Q: What surface of the target does the binder cover?

A: A largely hydrophobic face of beta strands, bordered by loops and charged side chains, on the translation elongation factor IF5A C-terminal domain-containing protein of Hortaea werneckii. The binder is a nanobody. All structures and outcomes here come from computation, not experiment.

Q: These are the starting sequences, with the nanobody numbered sequentially.

Target: MLGPVFKQYRVLDLRDDGRVVAMTETGDVKQGLPVLDQSNLLNRLADSFADGRGSVRVLVINDEGRELAVDYKVVHGSRL

Nanobody: EVQLVESGGGLVQAGGSLRLSCVASGITLDSLVLAWYRQPPGNERDWVATIFGENIYYADSVKGRFTVSRDNAKNTLYLQMNSLEPEDTATYYCWDFRNEIWGQGTLVTVSS

The predicted pose of the binder on its target:
């Protein structure tokens, strides 16, 4: 590995406890992905997801089996 | 036009230091995840370091020698490179996760 494994998961839902339900690139569903508690990330992610104008994807780091959403992006228009 | 601009590269003797900068043009560099990569001549692009929030990860080959920082007020990502070795010779690129963009790169040449 040349660096930390970063994956993009498609956000399906936000739980009341602030965890994310997301689909991996292979179609598996993560039921409770924690979100980095810094830089108001959770609130910004939640606002973008609630807006509904695009597909929200989280960047997930895997540190020895522990997964954490550390950023997000919104993909508008075509998915490619 | 939206782009990242790296600067600070040049020729330096082994054991020397350089500080690279990455400044965004046409956007604010406020992505939570930013990274440095490098491409040695004739080789694939290699990961160097990633900053997200207060956390920073480094490639083993640069740990203890390179330091990443960001200055949000100046819209700039930095890479401080100390104790440079000839194997650090490469074009260095910054990468922005949110915007999915790379810079054009800045060449670092470390002579023995």
């Amino acid at each position: 590995m040349l660096g930390p494994v970063f994956k993009q998961y498609r956000v399906l839902d936000l739980r009341d406890d602030g965890r994310v339900v997301a689909m991996t690139e292979t179609g598996d569903v993560k039921q409770g992905l924690p979100v980095l508690d810094q830089s108001n990330l959770l609130n910004r992610l939640a606002d973008s997801f609630a807006d509904g104008r695009g597909s929200v994807r989280v960047l997930v780091i895997n540190d020895e089996g522990r997964e954490l959403a550390v950023d997000y992006k919104v993909v508008h228009g075509s998915r490619l | 036009e939206v782009q990242l601009v790296e600067s600070g590269g040049g020729l330096v003797q082994a054991g020397g230091s350089l500080r690279l900068s990455c400044v965004a043009s046409g956007i604010t560099l406020d992505s939570l995840v930013l990274a440095w990569y490098r491409q040695p001549p004739g080789n694939e692009r290699d990961w160097v370091a990633t900053i997200f929030g207060e956390n920073i990860y480094y490639a083993d080959s640069v740990k203890g020698r390179f330091t990443v920082s960001r200055d949000n007020a100046k819209n700039t990502l930095y890479l401080q490179m100390n104790s440079l070795e000839p194997e650090d010779t490469a074009t260095y690129y910054c990468w922005d996760f949110r915007n999915e963009i790379w810079g054009q790169g800045t060449l670092v040449t470390v002579s023995s």

In the first round, does Glu100Asp push affinity up or down?

A: Neither, the prediction suggests. Glu100 in CDR3 forms a salt bridge with target Lys73. Aspartate keeps the charge on a shorter arm, but its placement is uncertain. The starting design remains the current lead.

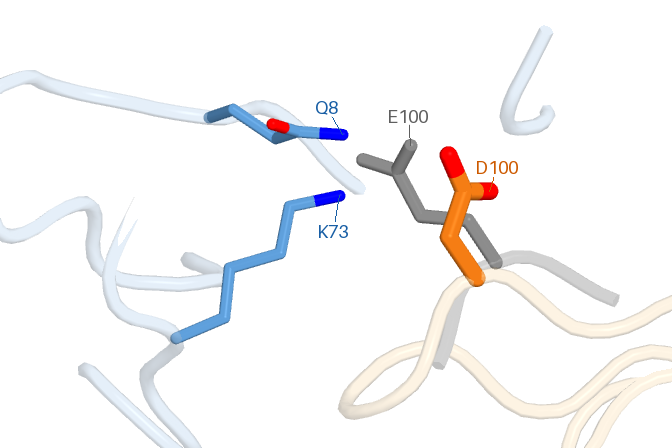
Glu100Asp near Gln8 and Lys73, with old side chains gray, new ones orange and target residues blue in all close-ups. Each close-up shows one of several predicted models, with close polar atoms joined by dashes; the text follows the consensus of the predictions, so the two can differ.

Q: How does Glu54Asn/Tyr57Phe affect the favourability of binding?

A: Predicted favourability falls. In CDR2, Glu54 touches target Gln38, while Tyr57 meets Pro4 and Ile61 and hydrogen-bonds to Asp63. Phenylalanine cannot make that bond, but the variant has no reliable pose, and either substitution could be responsible.

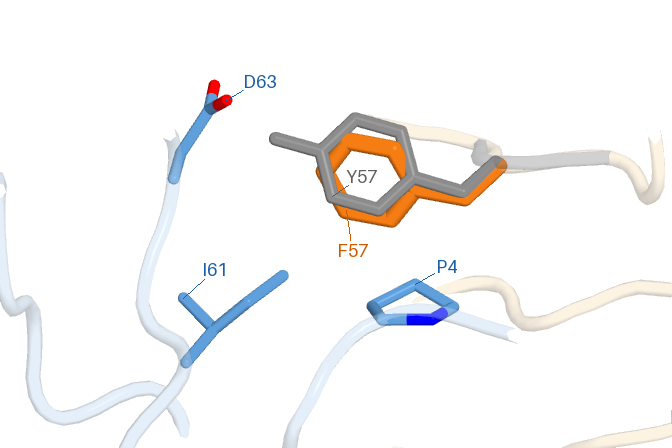
Tyr57Phe laid onto the earlier pose, near Pro4, Ile61 and Asp63.

Q: Does Asn55Ile strengthen, weaken or preserve binding?

A: It weakens binding, by this estimate. Asn55 in CDR2 only grazes target Leu36, and the variant cannot be placed with confidence, so contacts do not explain the loss.

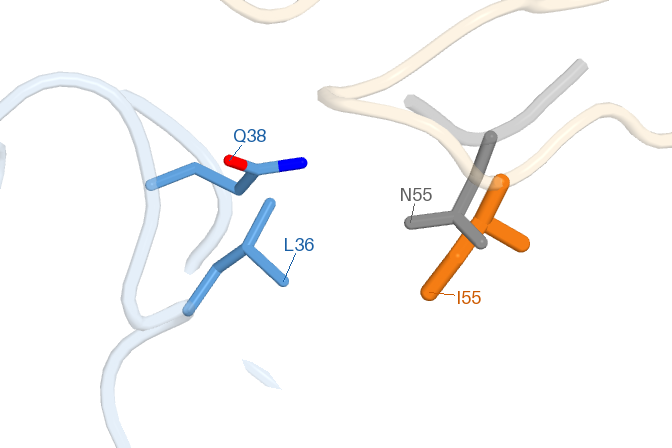
Asn55Ile near Leu36 and Gln38.

Q: What does Leu32Lys do to recognition of the target?

A: Predicted recognition suffers. Leu32 in CDR1 rests against target Ser39, Leu41, Val70 and Asp71. Lysine's position is unresolved, but its charge may be unwelcome beside the hydrophobic members of that group.

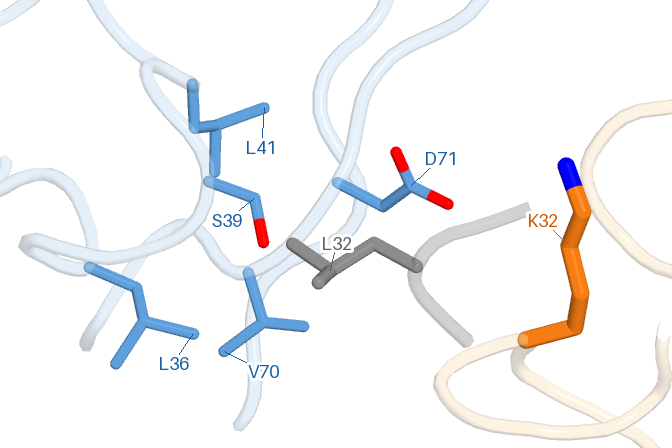
Leu32Lys near Leu36, Ser39, Leu41, Val70 and Asp71.

Q: Does Leu32Tyr move affinity up or down?

A: Down, as modelled, again without a dependable pose. Since both lysine and a bulky ring fare worse, this spot may prefer a compact, nonpolar side chain.

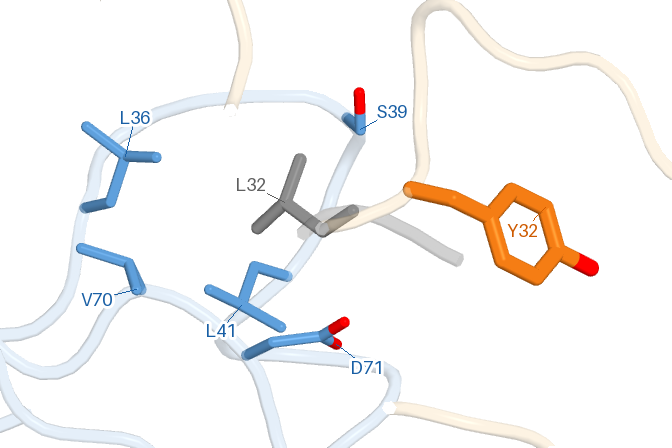
Leu32Tyr near Leu36, Ser39, Leu41, Val70 and Asp71.

Q: How does binding respond to Phe97Trp?

A: It is predicted to become more favourable, making this the current lead. Phe97 in CDR3 lies against target Gln8, Leu59, Asp71, Tyr72 and Lys73. Tryptophan keeps these and adds Leu2, its larger ring plausibly filling the site better. Binder Tyr37 gains hydrogen bonds to the target backbone at Met1 and Leu2, although binder Leu32 loses Leu41 and Asp71.

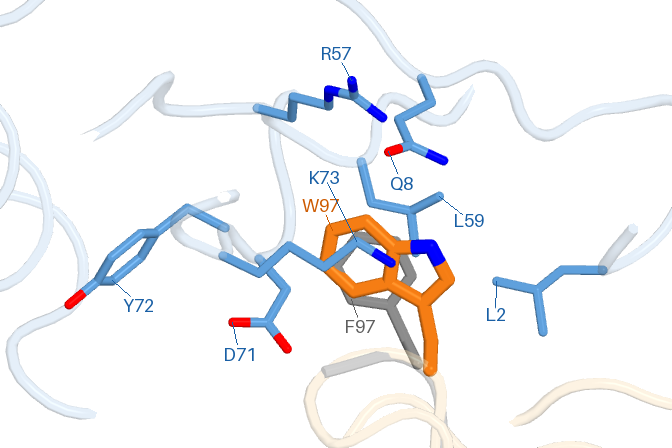
Phe97Trp among Leu2, Gln8, Leu59, Asp71, Tyr72 and Lys73.

Q: What is your best estimate for Tyr57Thr/Arg98Tyr?

A: Weaker predicted binding. Tyr57 now lies against target Val5 and Ile61, whereas threonine merely brushes Phe6 and Ile61. In CDR3, Tyr98 touches target Lys73 but gives up arginine's salt bridge to Asp71. Binder Trp47 and Thr50 also lose hydrogen bonds to Leu2's backbone. The substitutions' effects cannot be separated here.

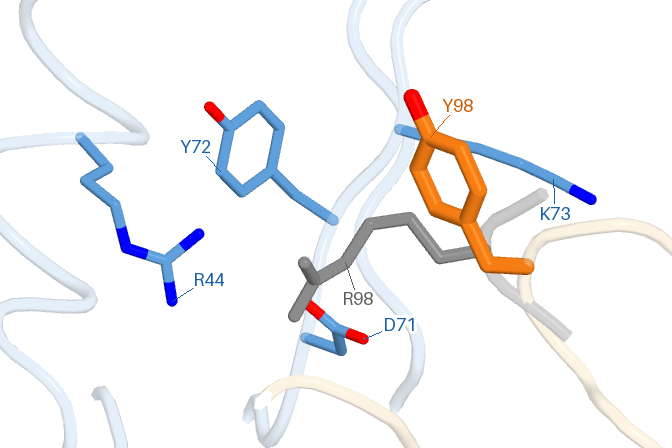
Arg98Tyr near Arg44, Asp71, Tyr72 and Lys73.

Q: How does Arg98His affect recognition?

A: It suffers in the prediction. Histidine touches target Lys73, hydrogen-bonds to Tyr72's backbone and avoids arginine's like-charge encounter with Arg44. The lost salt bridge to Asp71 apparently matters more.

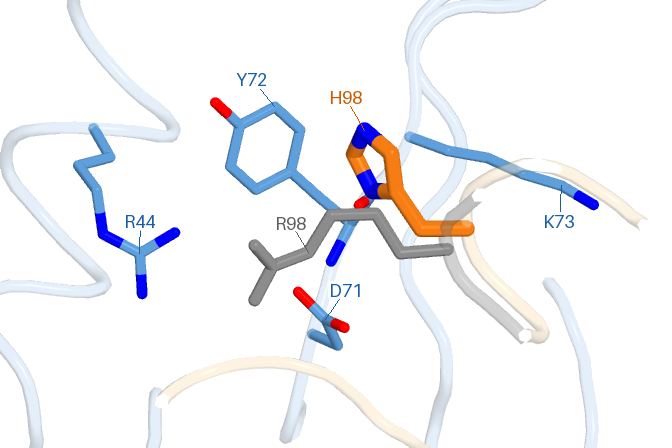
Arg98His near Arg44, Asp71, Tyr72 and Lys73.

Q: Which way does Trp97Ser push affinity?

A: Far down, by prediction, and no convincing pose emerges. Little serine presumably leaves empty the space that tryptophan fills among target Leu2, Gln8, Leu59 and Tyr72.

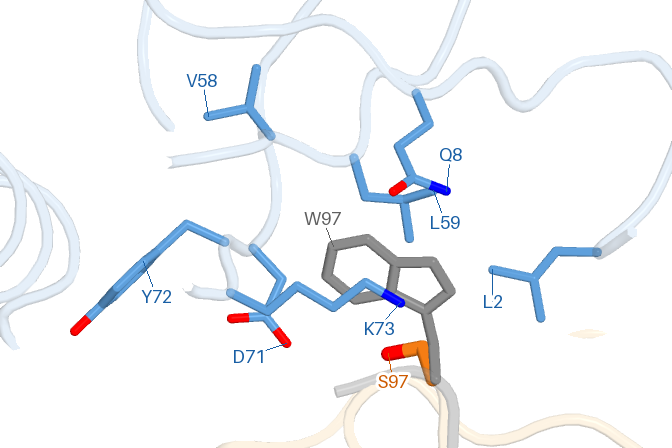
Trp97Ser laid onto the earlier pose, near Leu2, Gln8, Leu59 and Tyr72.

Q: What happens to the favourability of binding with Phe52Leu?

A: The computed favourability drops sharply. Phe52 in CDR2 covers a hydrophobic patch of target Phe6, Leu36, Ile61 and Val70. Leucine's placement is uncertain, but being hydrophobic seems insufficient without a ring's breadth.

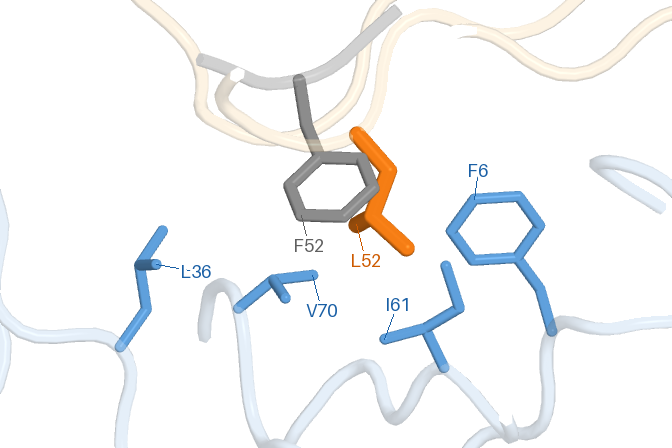
Phe52Leu laid onto the earlier pose, near Phe6, Leu36, Ile61 and Val70.

Q: Does Ser31Leu/Phe52Trp strengthen, weaken or preserve binding?

A: It strengthens predicted binding, and both substitutions enter the current lead. In CDR1, Ser31 skims target Ser39 and Asp71, and leucine just as lightly skims Gln38 and Ser39. Trp52 keeps Leu36, Ile61 and Val70, while binder Val33 takes up Phe6 and leaves Asp71. Binder Trp97 gains target Val58 and a hydrogen bond to Gln8. The broader ring may help, but neither substitution is tested alone.

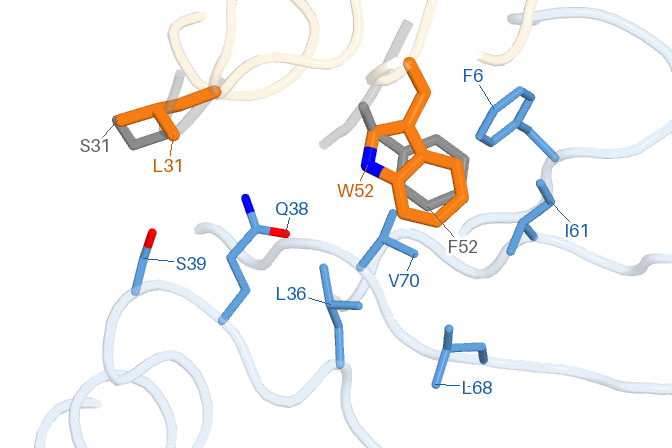
Ser31Leu/Phe52Trp near Phe6, Leu36, Gln38, Ser39, Ile61 and Val70.

Q: How well is the target recognised after Thr50Met?

A: Far less well, in the model. Thr50 in CDR2 touches target Leu2 and Phe6 and hydrogen-bonds to Leu2's backbone. Methionine retains only Phe6, and binder Val33 and Trp47 also lose Leu2, suggesting that the longer side chain crowds this corner.

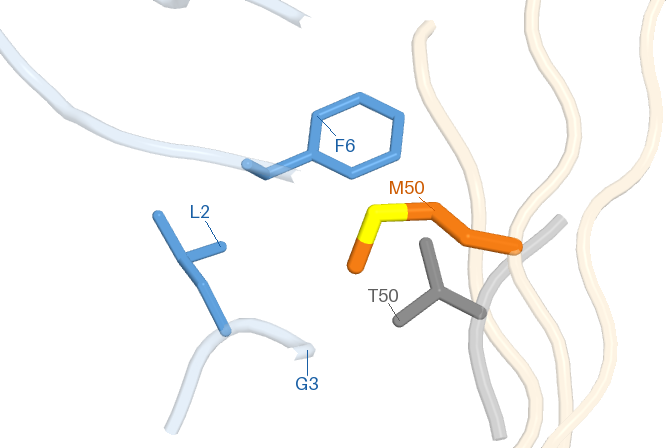
Thr50Met near Leu2, Gly3 and Phe6.

Q: Does Trp97Phe raise or lower affinity?

A: It greatly lowers predicted affinity. Phenylalanine keeps most of tryptophan's neighbours, including target Leu2, but loses Val58, the hydrogen bond to Gln8 and a backbone hydrogen bond to Lys73. Tryptophan's size and ring NH both probably count.

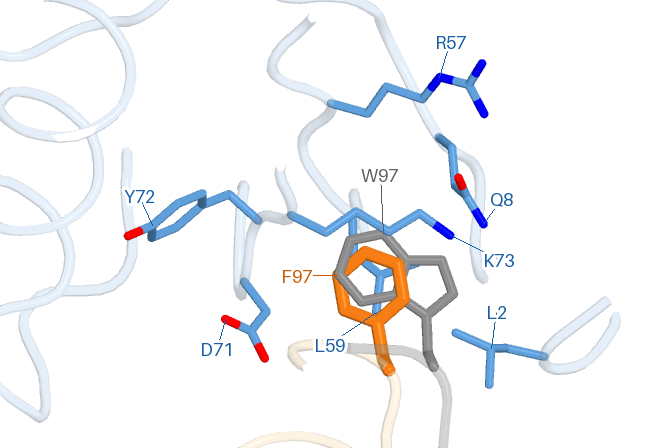
Trp97Phe among Leu2, Gln8, Leu59, Asp71, Tyr72 and Lys73.

Q: Is binding more or less favourable with Tyr57Asn?

A: Less, as computed. Tyrosine lies across target Val5, Phe6 and Ile61, which asparagine hardly reaches, and binder Trp97 loses its bond to Gln8. A small polar group seems poor cover for this nonpolar surface.

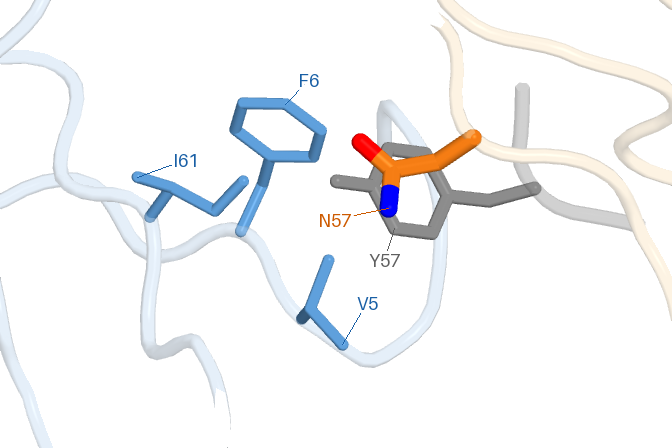
Tyr57Asn near Val5, Phe6 and Ile61.

Q: What is your estimate for Leu31Phe/Trp97Tyr?

A: Binding is expected to weaken. The pose shifts: Phe31 settles against target Ser39, while Tyr97 trades tryptophan's whole network for Phe6. Binder Val33 also loses Leu2 and Leu59. The other results at position 97 make that substitution the likelier cause, though it is not isolated.

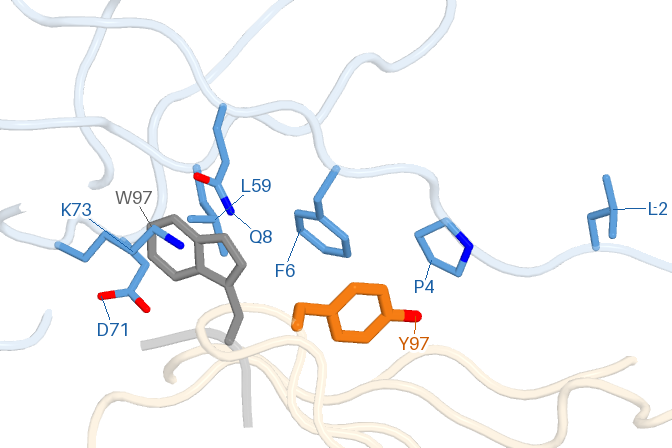
Trp97Tyr near Leu2, Phe6, Gln8, Leu59, Asp71 and Lys73.

Q: What does Val33Tyr do to recognition?

A: Predicted recognition improves, and this becomes the current lead. In CDR1, tyrosine keeps valine's contacts with target Leu2, Phe6 and Leu59 and adds a hydrogen bond to Gly3's backbone. That reach apparently outweighs binder Trp47 and Thr50 losing Leu2, including Thr50's hydrogen bond.

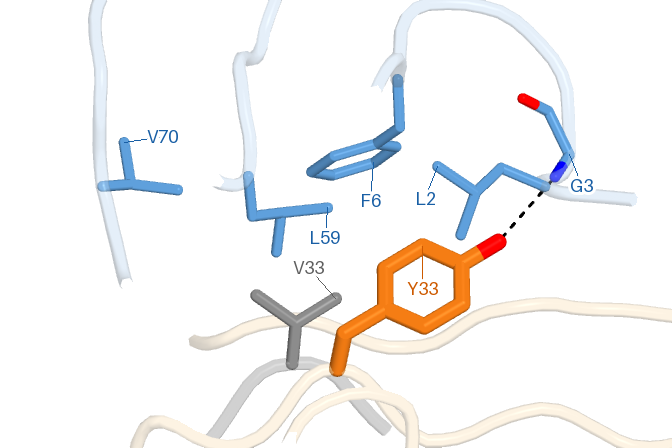
Val33Tyr near Leu2, Gly3, Phe6, Leu59 and Val70.

Q: Which design is best overall?

A: The one carrying Ser31Leu/Val33Tyr/Phe52Trp/Phe97Trp. It is predicted to bind far better than the start, with a confidently modelled interface.

Final nanobody: EVQLVESGGGLVQAGGSLRLSCVASGITLDLLYLAWYRQPPGNERDWVATIWGENIYYADSVKGRFTVSRDNAKNTLYLQMNSLEPEDTATYYCWDWRNEIWGQGTLVTVSS

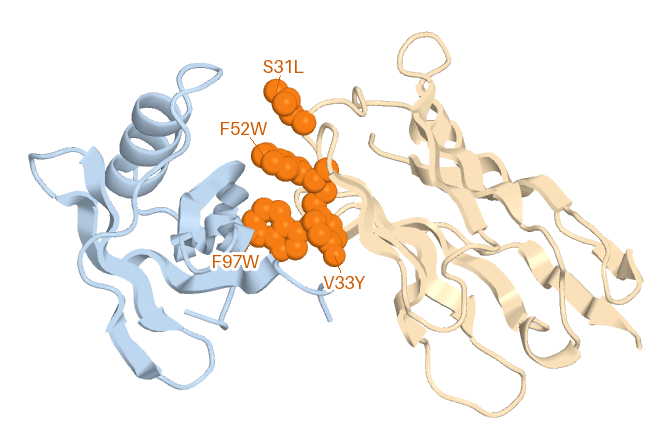
The final complex, with the target pale blue, the binder pale orange and side chains that differ from the start as orange spheres.

Q: What does this target want from a binder?

A: The predictions favour broad aromatic side chains over its hydrophobic face. Binder Trp97 fills the site around Leu59 and hydrogen-bonds to Gln8, Trp52 covers Phe6, Leu36, Ile61 and Val70, and Tyr57 covers Val5 and Phe6. Binder Tyr33, with framework Tyr37 and Trp47, holds the target's N-terminal stretch. At the edge, Arg98 pairs with target Asp71 and Glu100 with Lys73, though aspartate at 100 does about as well.

The predictions disfavour smaller side chains at binder positions 52, 57 and 97, and giving up the salt bridge at 98. Bulk does not suit every site: they prefer threonine to methionine at 50, leucine to lysine or tyrosine at 32, and asparagine to isoleucine at 55.